# Substitutions in a minibinder against a CopG domain protein

The target is a ribbon-helix-helix protein CopG domain-containing protein from Acidobacteriota.

Target sequence: MAILDTETTAISEADRAANRVCPVTVKLTQEEHRAVTEHAEELGQARSEWMRDVILRELQTSSNDPLLEEVVGIRLLLINVLRPLAGGQQIAAEAFDKLLEHVGTRKQEIVQKMVSARRT

Starting binder: SPAILAFLNGPADLLEDVMAFYRKKISDLENAGDKDEEEIEKSKTNLAILQDIYARTLRTRAMLLN

In silico complex, binder last:
């Protein structure tokens, strides 16, 4: 199988001009290949450019899940608010504002780690 | 996702209970003959914070339903 993996790599002049020099090969069924080709033509886009955009978008999407970020943010707020209240503490409005800023950053980091771990 | 929706129902229920505790505490403090204005203000601040988290919880749950 290793010999077959190296037979079809090609780098166009446009790819070299854009410093795109690392070919990637996938095997598709005839129907899949047809669907991908027709879809790129409908968009007026070269098939390889469409495929590159999809791959790059998928990489960004895995690092940007706004619904999961909001869920993690709520969890962080509950932990940081309910623990002091259970201890009889009072939370100042200014302290809560700082907590909101911290949670905004921290929820993005947590989601990034969760998504990266699942994909590896 | 059904799992995320189910997860958010727990926090919403918990927040409702804690908010009810603070509403009752504030009511009792306001009805006392010798009012503790500082404790009333602290309790109202805590309630407002809980209401903000509750509103965020409900908005996130609504996103899942749409």
């Amino acid at each position: 199988m290793a010999i077959l993996d190296t037979e079809t790599t090609a780098i166009s002049e446009a790819d070299r001009a854009a410093n795109r020099v690392c070919p990637v090969t996938v095997k598709l069924t005839q129907e899949e290949h047809r669907a991908v080709t027709e879809h790129a033509e409908e968009l007026g886009q070269a098939r390889s450019e469409w495929m590159r955009d999809v791959i790059l978008r998928e990489l960004q999407t895995s690092s940007n899940d706004p619904l999961l970020e909001e869920v993690v943010g709520i969890r962080l707020l509950l932990i940081n608010v309910l623990r002091p209240l259970a201890g009889g503490q009072q939370i100042a409005a200014e302290a809560f504002d700082k907590l909101l800023e911290h949670v905004g950053t921290r929820k993005q980091e947590i989601v990034q780690k969760m998504v990266s771990a699942r994909r590896t | 996702s059904p799992a995320i929706l189910a997860f958010l129902n727990g926090p919403a229920d918990l927040l409702e209970d804690v908010m009810a505790f603070y509403r009752k505490k504030i009511s009792d403090l306001e009805n006392a003959g010798d009012k503790d204005e500082e404790e009333i203000e602290k309790s109202k601040t805590n309630l407002a914070i809980l209401q903000d988290i509750y509103a965020r919880t409900l908005r996130t749950r609504a996103m899942l339903l749409n």

Every structure and outcome here is computed, and none comes from a measurement.

## Lys42 to Gly

What happens when Lys42, in the binder's second helix, loses its side chain?

Prediction: Binding is predicted to be much stronger, and this candidate becomes the incumbent, the design on which further substitutions are made. Lys42 rests against target Gln90, which glycine only grazes. Nearby, binder Glu39 gains a hydrogen bond to target Gln90, binder Thr45 meets target Ala93, and binder Asn46 bonds to the backbone of target Gln89. Removing the long side chain probably lets its neighbours settle against this target loop.

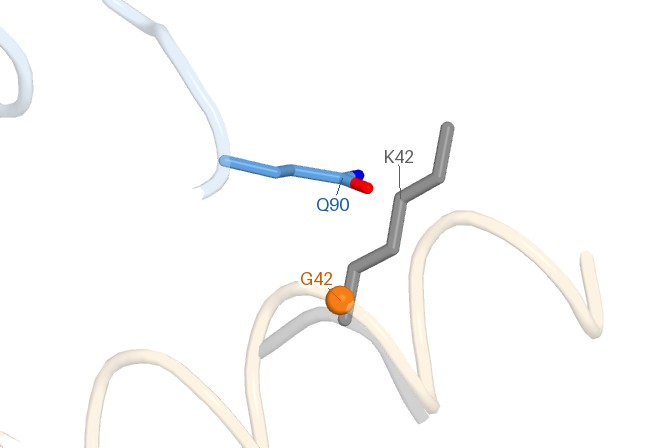
Lys42 to Gly beside target Gln90, with the old side chain gray, the new one orange and target residues blue. Throughout, dashed lines are the polar contacts of just the one model drawn; a bond that most other predictions lack is treated as absent in the text.

## Asn46 to Tyr and Thr57 to Leu

How does the second helix fare with two larger, less polar residues?

Prediction: Predicted binding is far weaker than the incumbent's. Binder Asn46 ordinarily touches target Leu85 and hydrogen-bonds to the backbone of Gln89 and Ile91, while binder Thr57 skims target Ile74. The candidate cannot be placed reliably, so its contacts are unknown. Tyrosine may crowd the loop, but leucine could also contribute.

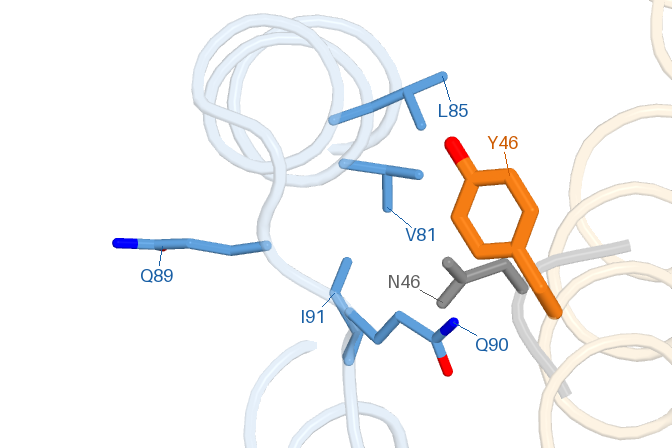
Asn46 to Tyr with target Val81, Leu85, Gln89, Gln90 and Ile91.

## Ile49 to Leu

Does it matter where the side chain of binder residue 49 branches?

Prediction: Leucine makes predicted binding much weaker. In the incumbent, Ile49 nestles among target Val81, Ile91 and Phe96, whereas the candidate has no dependable bound arrangement. The two residues are equal in size and similarly hydrophobic, which suggests that this patch selects for shape.

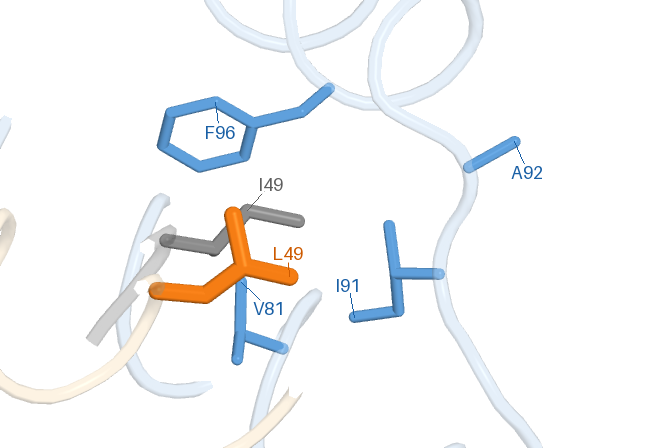
Ile49 to Leu among target Val81, Ile91, Ala92 and Phe96.

## Thr45 to Leu

What does a longer, nonpolar side chain do at binder position 45?

Prediction: The candidate's predicted binding is far weaker. Thr45 lies against target Ala93, at the start of a helix, while leucine meets the adjacent loop residue Ala92 instead. The shift may mean that leucine does not fit where threonine sits.

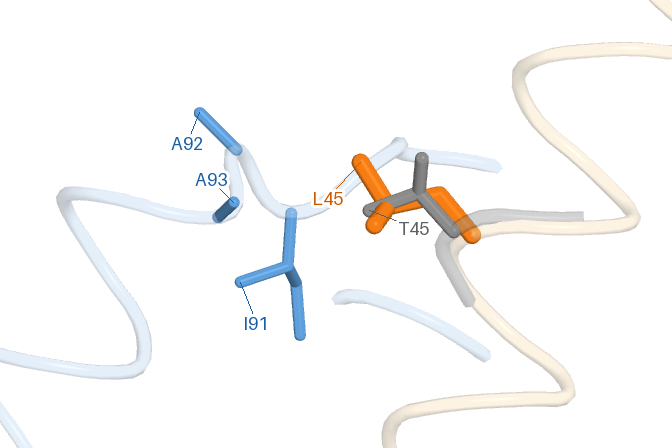
Thr45 to Leu near target Ile91, Ala92 and Ala93.

## Leu14 to Trp and Asn46 to Ser

What follows from enlarging a residue in the binder's first helix and shrinking one in its second?

Prediction: Much weaker predicted binding follows. The incumbent sets Leu14 against target Leu82 and uses Asn46 to bond to the target loop's backbone. No trustworthy complex emerges for the pair. Tryptophan may be too bulky beside Leu82, though its effect cannot be separated from serine's.

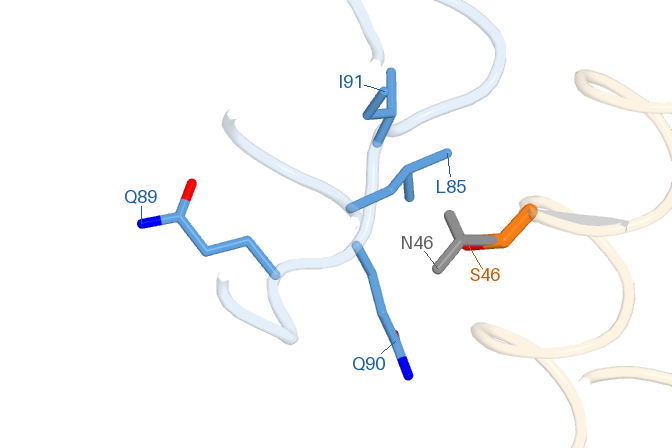
Asn46 to Ser with target Leu85, Gln89, Gln90 and Ile91.

## Arg56 to Met

How does removing the charge at binder position 56 affect the design?

Prediction: Predicted binding is weaker with methionine. Both side chains make only glancing contact with target Ile74, Leu77 and Leu100. Those hydrophobic neighbours might seem to suit methionine, and the contacts do not explain the loss.

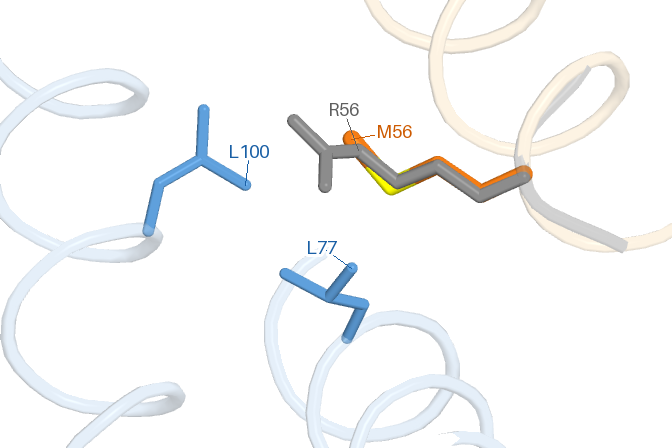
Arg56 to Met near target Leu77 and Leu100.

## Leu14 to Met and Gly42 to Asn

What if binder position 14 becomes more flexible and position 42 regains a side chain?

Prediction: Binding is expected to be much weaker. Binder Leu14 contacts target Leu82 and binder Gly42 just reaches target Gln90, but where their replacements sit is uncertain. Since glycine also outperforms lysine, a side chain at 42 may obstruct the loop, although methionine could share responsibility.

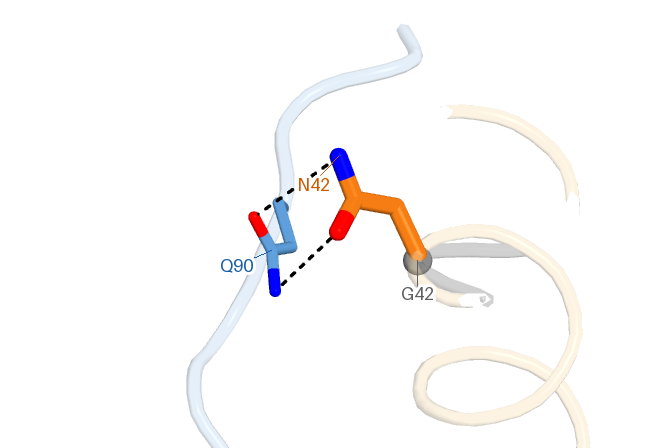
Gly42 to Asn beside target Gln90.

## Tyr22 to Leu and Asn46 to His

What comes of changing two binder residues near target Leu85?

Prediction: The pair gives weaker predicted binding. Binder Tyr22 brushes Leu85, whereas leucine makes no lasting target contact. His46 keeps the contact with target Leu85 and the backbone bond to Ile91, leans on Gln90 and Ile91, and hydrogen-bonds to Gln90. However, the bond to target Gln89 disappears, as does binder Glu39's bond to Gln90. Histidine's new contacts may come at the expense of more useful ones.

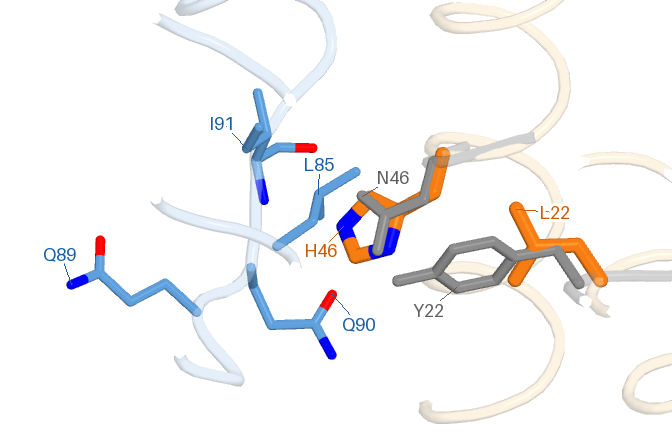
Asn46 to His and Tyr22 to Leu with target Leu85, Gln89, Gln90 and Ile91.

## Leu14 to Phe and Leu50 to Phe

How do aromatic rings compare with a leucine on each binder helix?

Prediction: With the rings, predicted binding is far weaker. Binder Leu14 and Leu50 meet target Leu82 and Leu85, respectively, and the candidate finds no convincing position on the target. Rigid rings may disrupt the fit between these leucines at either site or both.

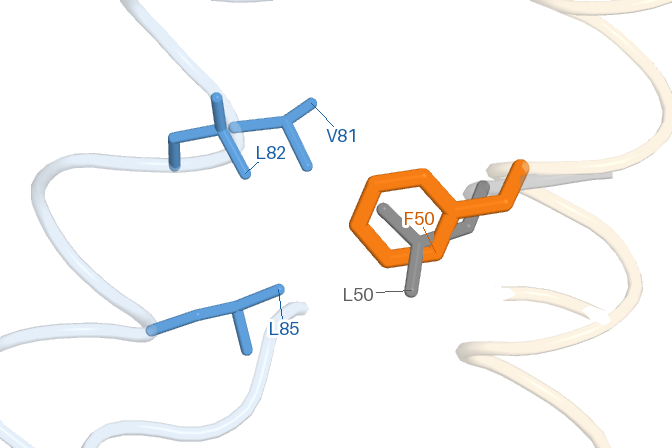
Leu50 to Phe near target Val81, Leu82 and Leu85.

## Phe7 to Val and Thr45 to Trp

What happens when the binder's first helix gives up an aromatic residue and its second acquires one?

Prediction: Predicted binding becomes much weaker. Binder Phe7 covers target Val71 and binder Thr45 adjoins target Ala93, while the new complex is too uncertain to interpret. Valine may fall short of its partner, and tryptophan may overfill a site where leucine also fares poorly.

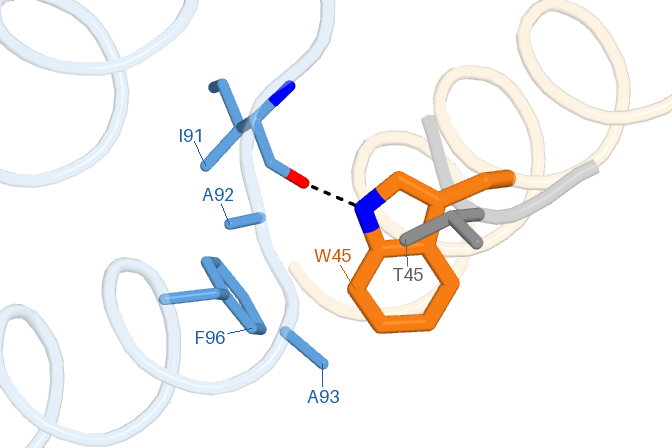
Thr45 to Trp with target Ile91, Ala92, Ala93 and Phe96.

## Asn46 to Ala and Leu64 to Ala

What is the effect of trimming two residues in the binder's second helix?

Prediction: Predicted binding is stronger, and both alanines join Gly42 in the new incumbent. Ala46 still touches target Leu85, despite giving up asparagine's bonds to the loop backbone. Ala64 retains leucine's contact with target Leu67, which binder Ile4 now reaches too. Alanine's small size and preference for helices may allow a closer fit, but neither substitution can be credited alone.

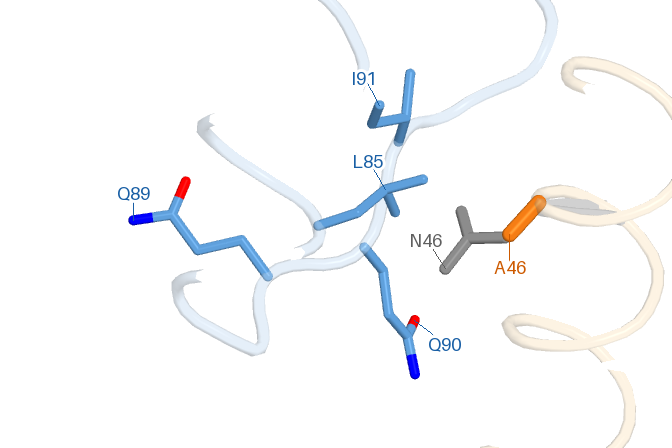
Asn46 to Ala with target Leu85, Gln89, Gln90 and Ile91.

## Glu38 to Asn and Met63 to Val

How does the binder respond to shorter side chains at opposite ends of its second helix?

Prediction: Its predicted binding is far weaker. Binder Glu38 hardly reaches target Gln90, whereas binder Met63 spans target Pro66, Leu67 and Glu70. Losing methionine's reach is a plausible cause, but there is no reliable model of the new contacts to support it.

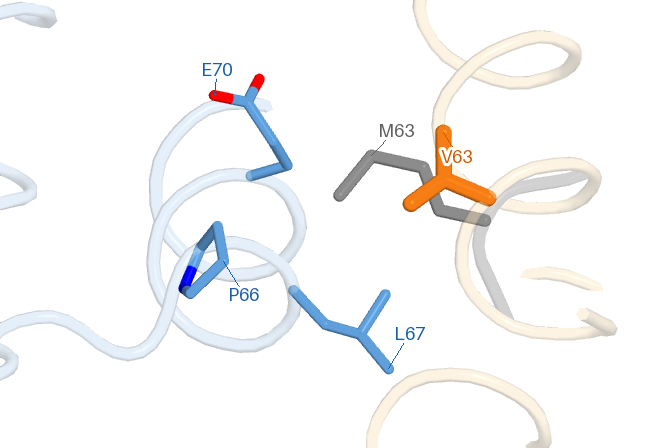
Met63 to Val, overlaid on the incumbent's pose, with target Pro66, Leu67 and Glu70.

## Thr45 to Ser and Ala64 to Gly

What if two binder residues each lose a methyl group?

Prediction: The result is much weaker predicted binding. Thr45 and Ala64 touch target Ala93 and Leu67, respectively, and the candidate's placement is unresolved. Either substitution could remove useful packing, and both could loosen the binder's helix.

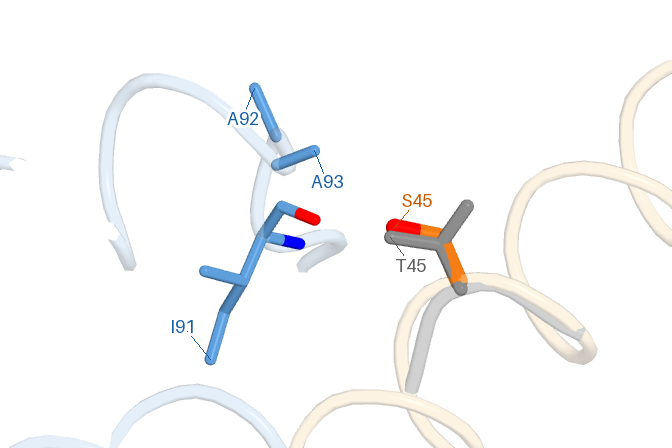
Thr45 to Ser, overlaid on the incumbent's pose, with target Ile91, Ala92 and Ala93.

## Pro11 to Ala and Thr57 to Val

What comes of replacing a proline in the binder's first helix and a hydroxyl group in its second?

Prediction: Binding is predicted to be stronger, so both substitutions enter the incumbent. Val57 sits against target Ile74, which threonine only skims, and a methyl group plausibly suits that nonpolar neighbour better. Ala11 has less contact than proline with target Leu78 but may make the helix more regular. Binder Phe7 gains target Ile74, while binder Leu8 loses target Val71. Each substitution's share is unknown.

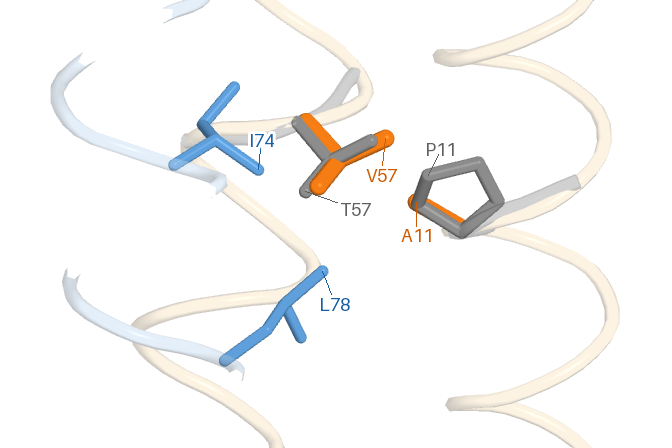
Thr57 to Val and Pro11 to Ala with target Ile74 and Leu78.

## Leu15 to Phe and Ala64 to Ser

How do a ring at binder position 15 and a hydroxyl at 64 affect the design?

Prediction: Together they make predicted binding weaker. Phe15 keeps leucine's contact with target Leu78 and adds Leu82, while binder Phe7 trades target Arg75 for Leu78. Ser64, like alanine, touches target Leu67. The ring may disturb neighbouring packing, or polar serine may be a poorer partner for leucine.

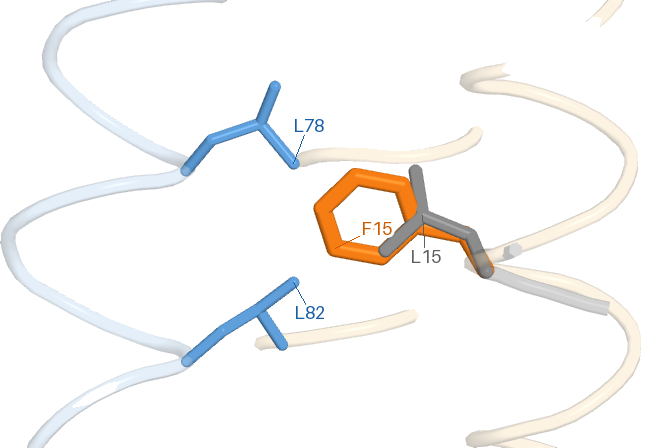
Leu15 to Phe beside target Leu78 and Leu82.

## Phe7 to His and Ile53 to Thr

What happens when a hydrophobic residue on each binder helix turns polar?

Prediction: Predicted binding is weaker than the incumbent's. Phe7 lies across target Val71, Ile74 and Arg75, but histidine holds no consistent contact. Ile53 meets target Leu77, Val81 and Phe96, of which threonine keeps only Leu77. Binder Val18 and Arg56 pick up target Leu82 and Leu100, respectively, apparently without making up for the lost hydrophobic packing.

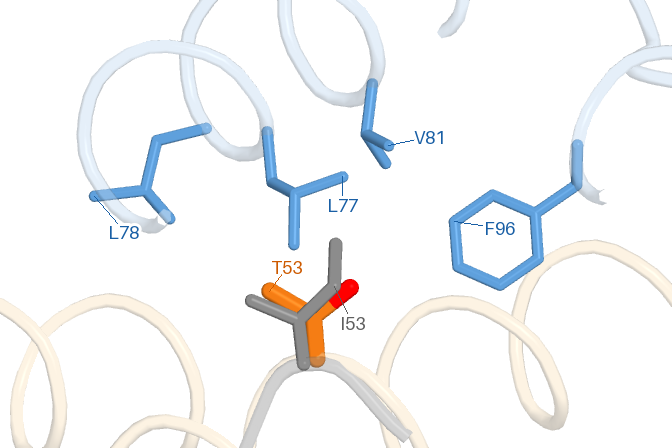
Ile53 to Thr among target Leu77, Leu78, Val81 and Phe96.

## Leu14 to Ile

Does the branch point matter at binder position 14?

Prediction: Predicted binding is essentially unchanged, and the incumbent keeps leucine. Leu14 rests on target Leu82, while isoleucine only brushes it, suggesting that this contact can loosen at little cost.

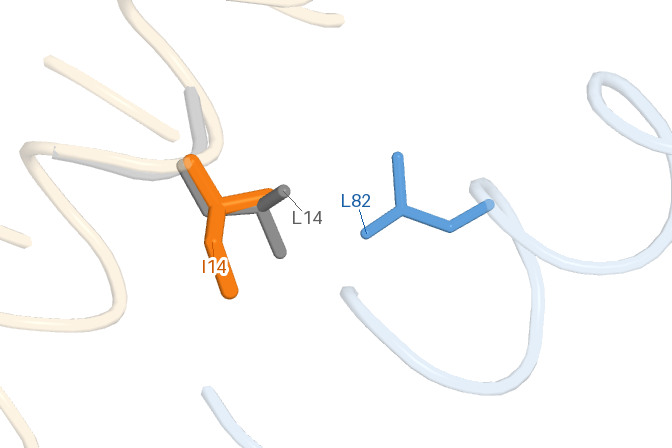
Leu14 to Ile beside target Leu82.

## What does this target want from a binder?

The best design carries Pro11 to Ala, Lys42 to Gly, Asn46 to Ala, Thr57 to Val and Leu64 to Ala. Its predicted binding is much stronger than the starting binder's, and its interface is modelled with confidence.

Final binder: SPAILAFLNGAADLLEDVMAFYRKKISDLENAGDKDEEEIEGSKTALAILQDIYARVLRTRAMALN

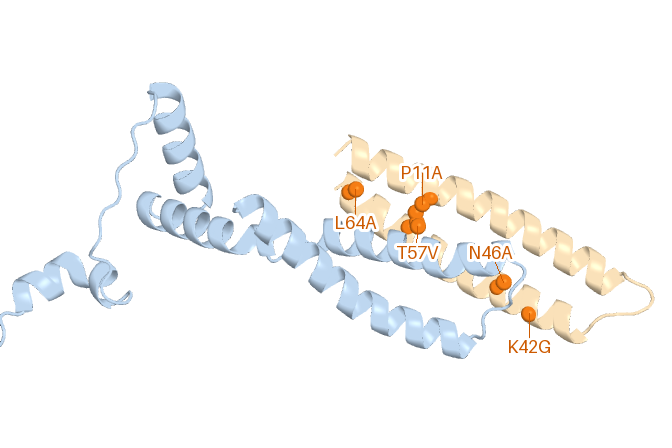
The final complex, with the target pale blue, the binder pale orange and side chains that differ from the start as orange spheres.

The predictions favor a closely fitted hydrophobic face along the target's helices. At its centre, binder Ile49 and Ile53 share target Val81 and Phe96, and even leucine is a poor replacement at 49. Binder Phe7 and Val57 cover target Ile74, while binder Leu15, Leu14 and Leu50 meet target Leu78, Leu82 and Leu85, respectively. Binder Ile4, Met63 and Ala64 gather around target Leu67.

Beside the target's Gln90 to Ala92 loop, the predictions favor compact binder residues: glycine at 42 most clearly, threonine at 45, and alanine at 46 in combination with Ala64. Binder Glu39 supplies a hydrogen bond to target Gln90.

The single substitutions argue against leucine at binder positions 45 and 49 and methionine at 56. Paired substitutions warn, less directly, against aromatic residues at 14, 15, 45, 46 and 50, polar residues at 7 and 53, valine at 63, and glycine or serine at 64. For predicted binding to this target, fit appears to matter more than added bulk or extra hydrogen bonds.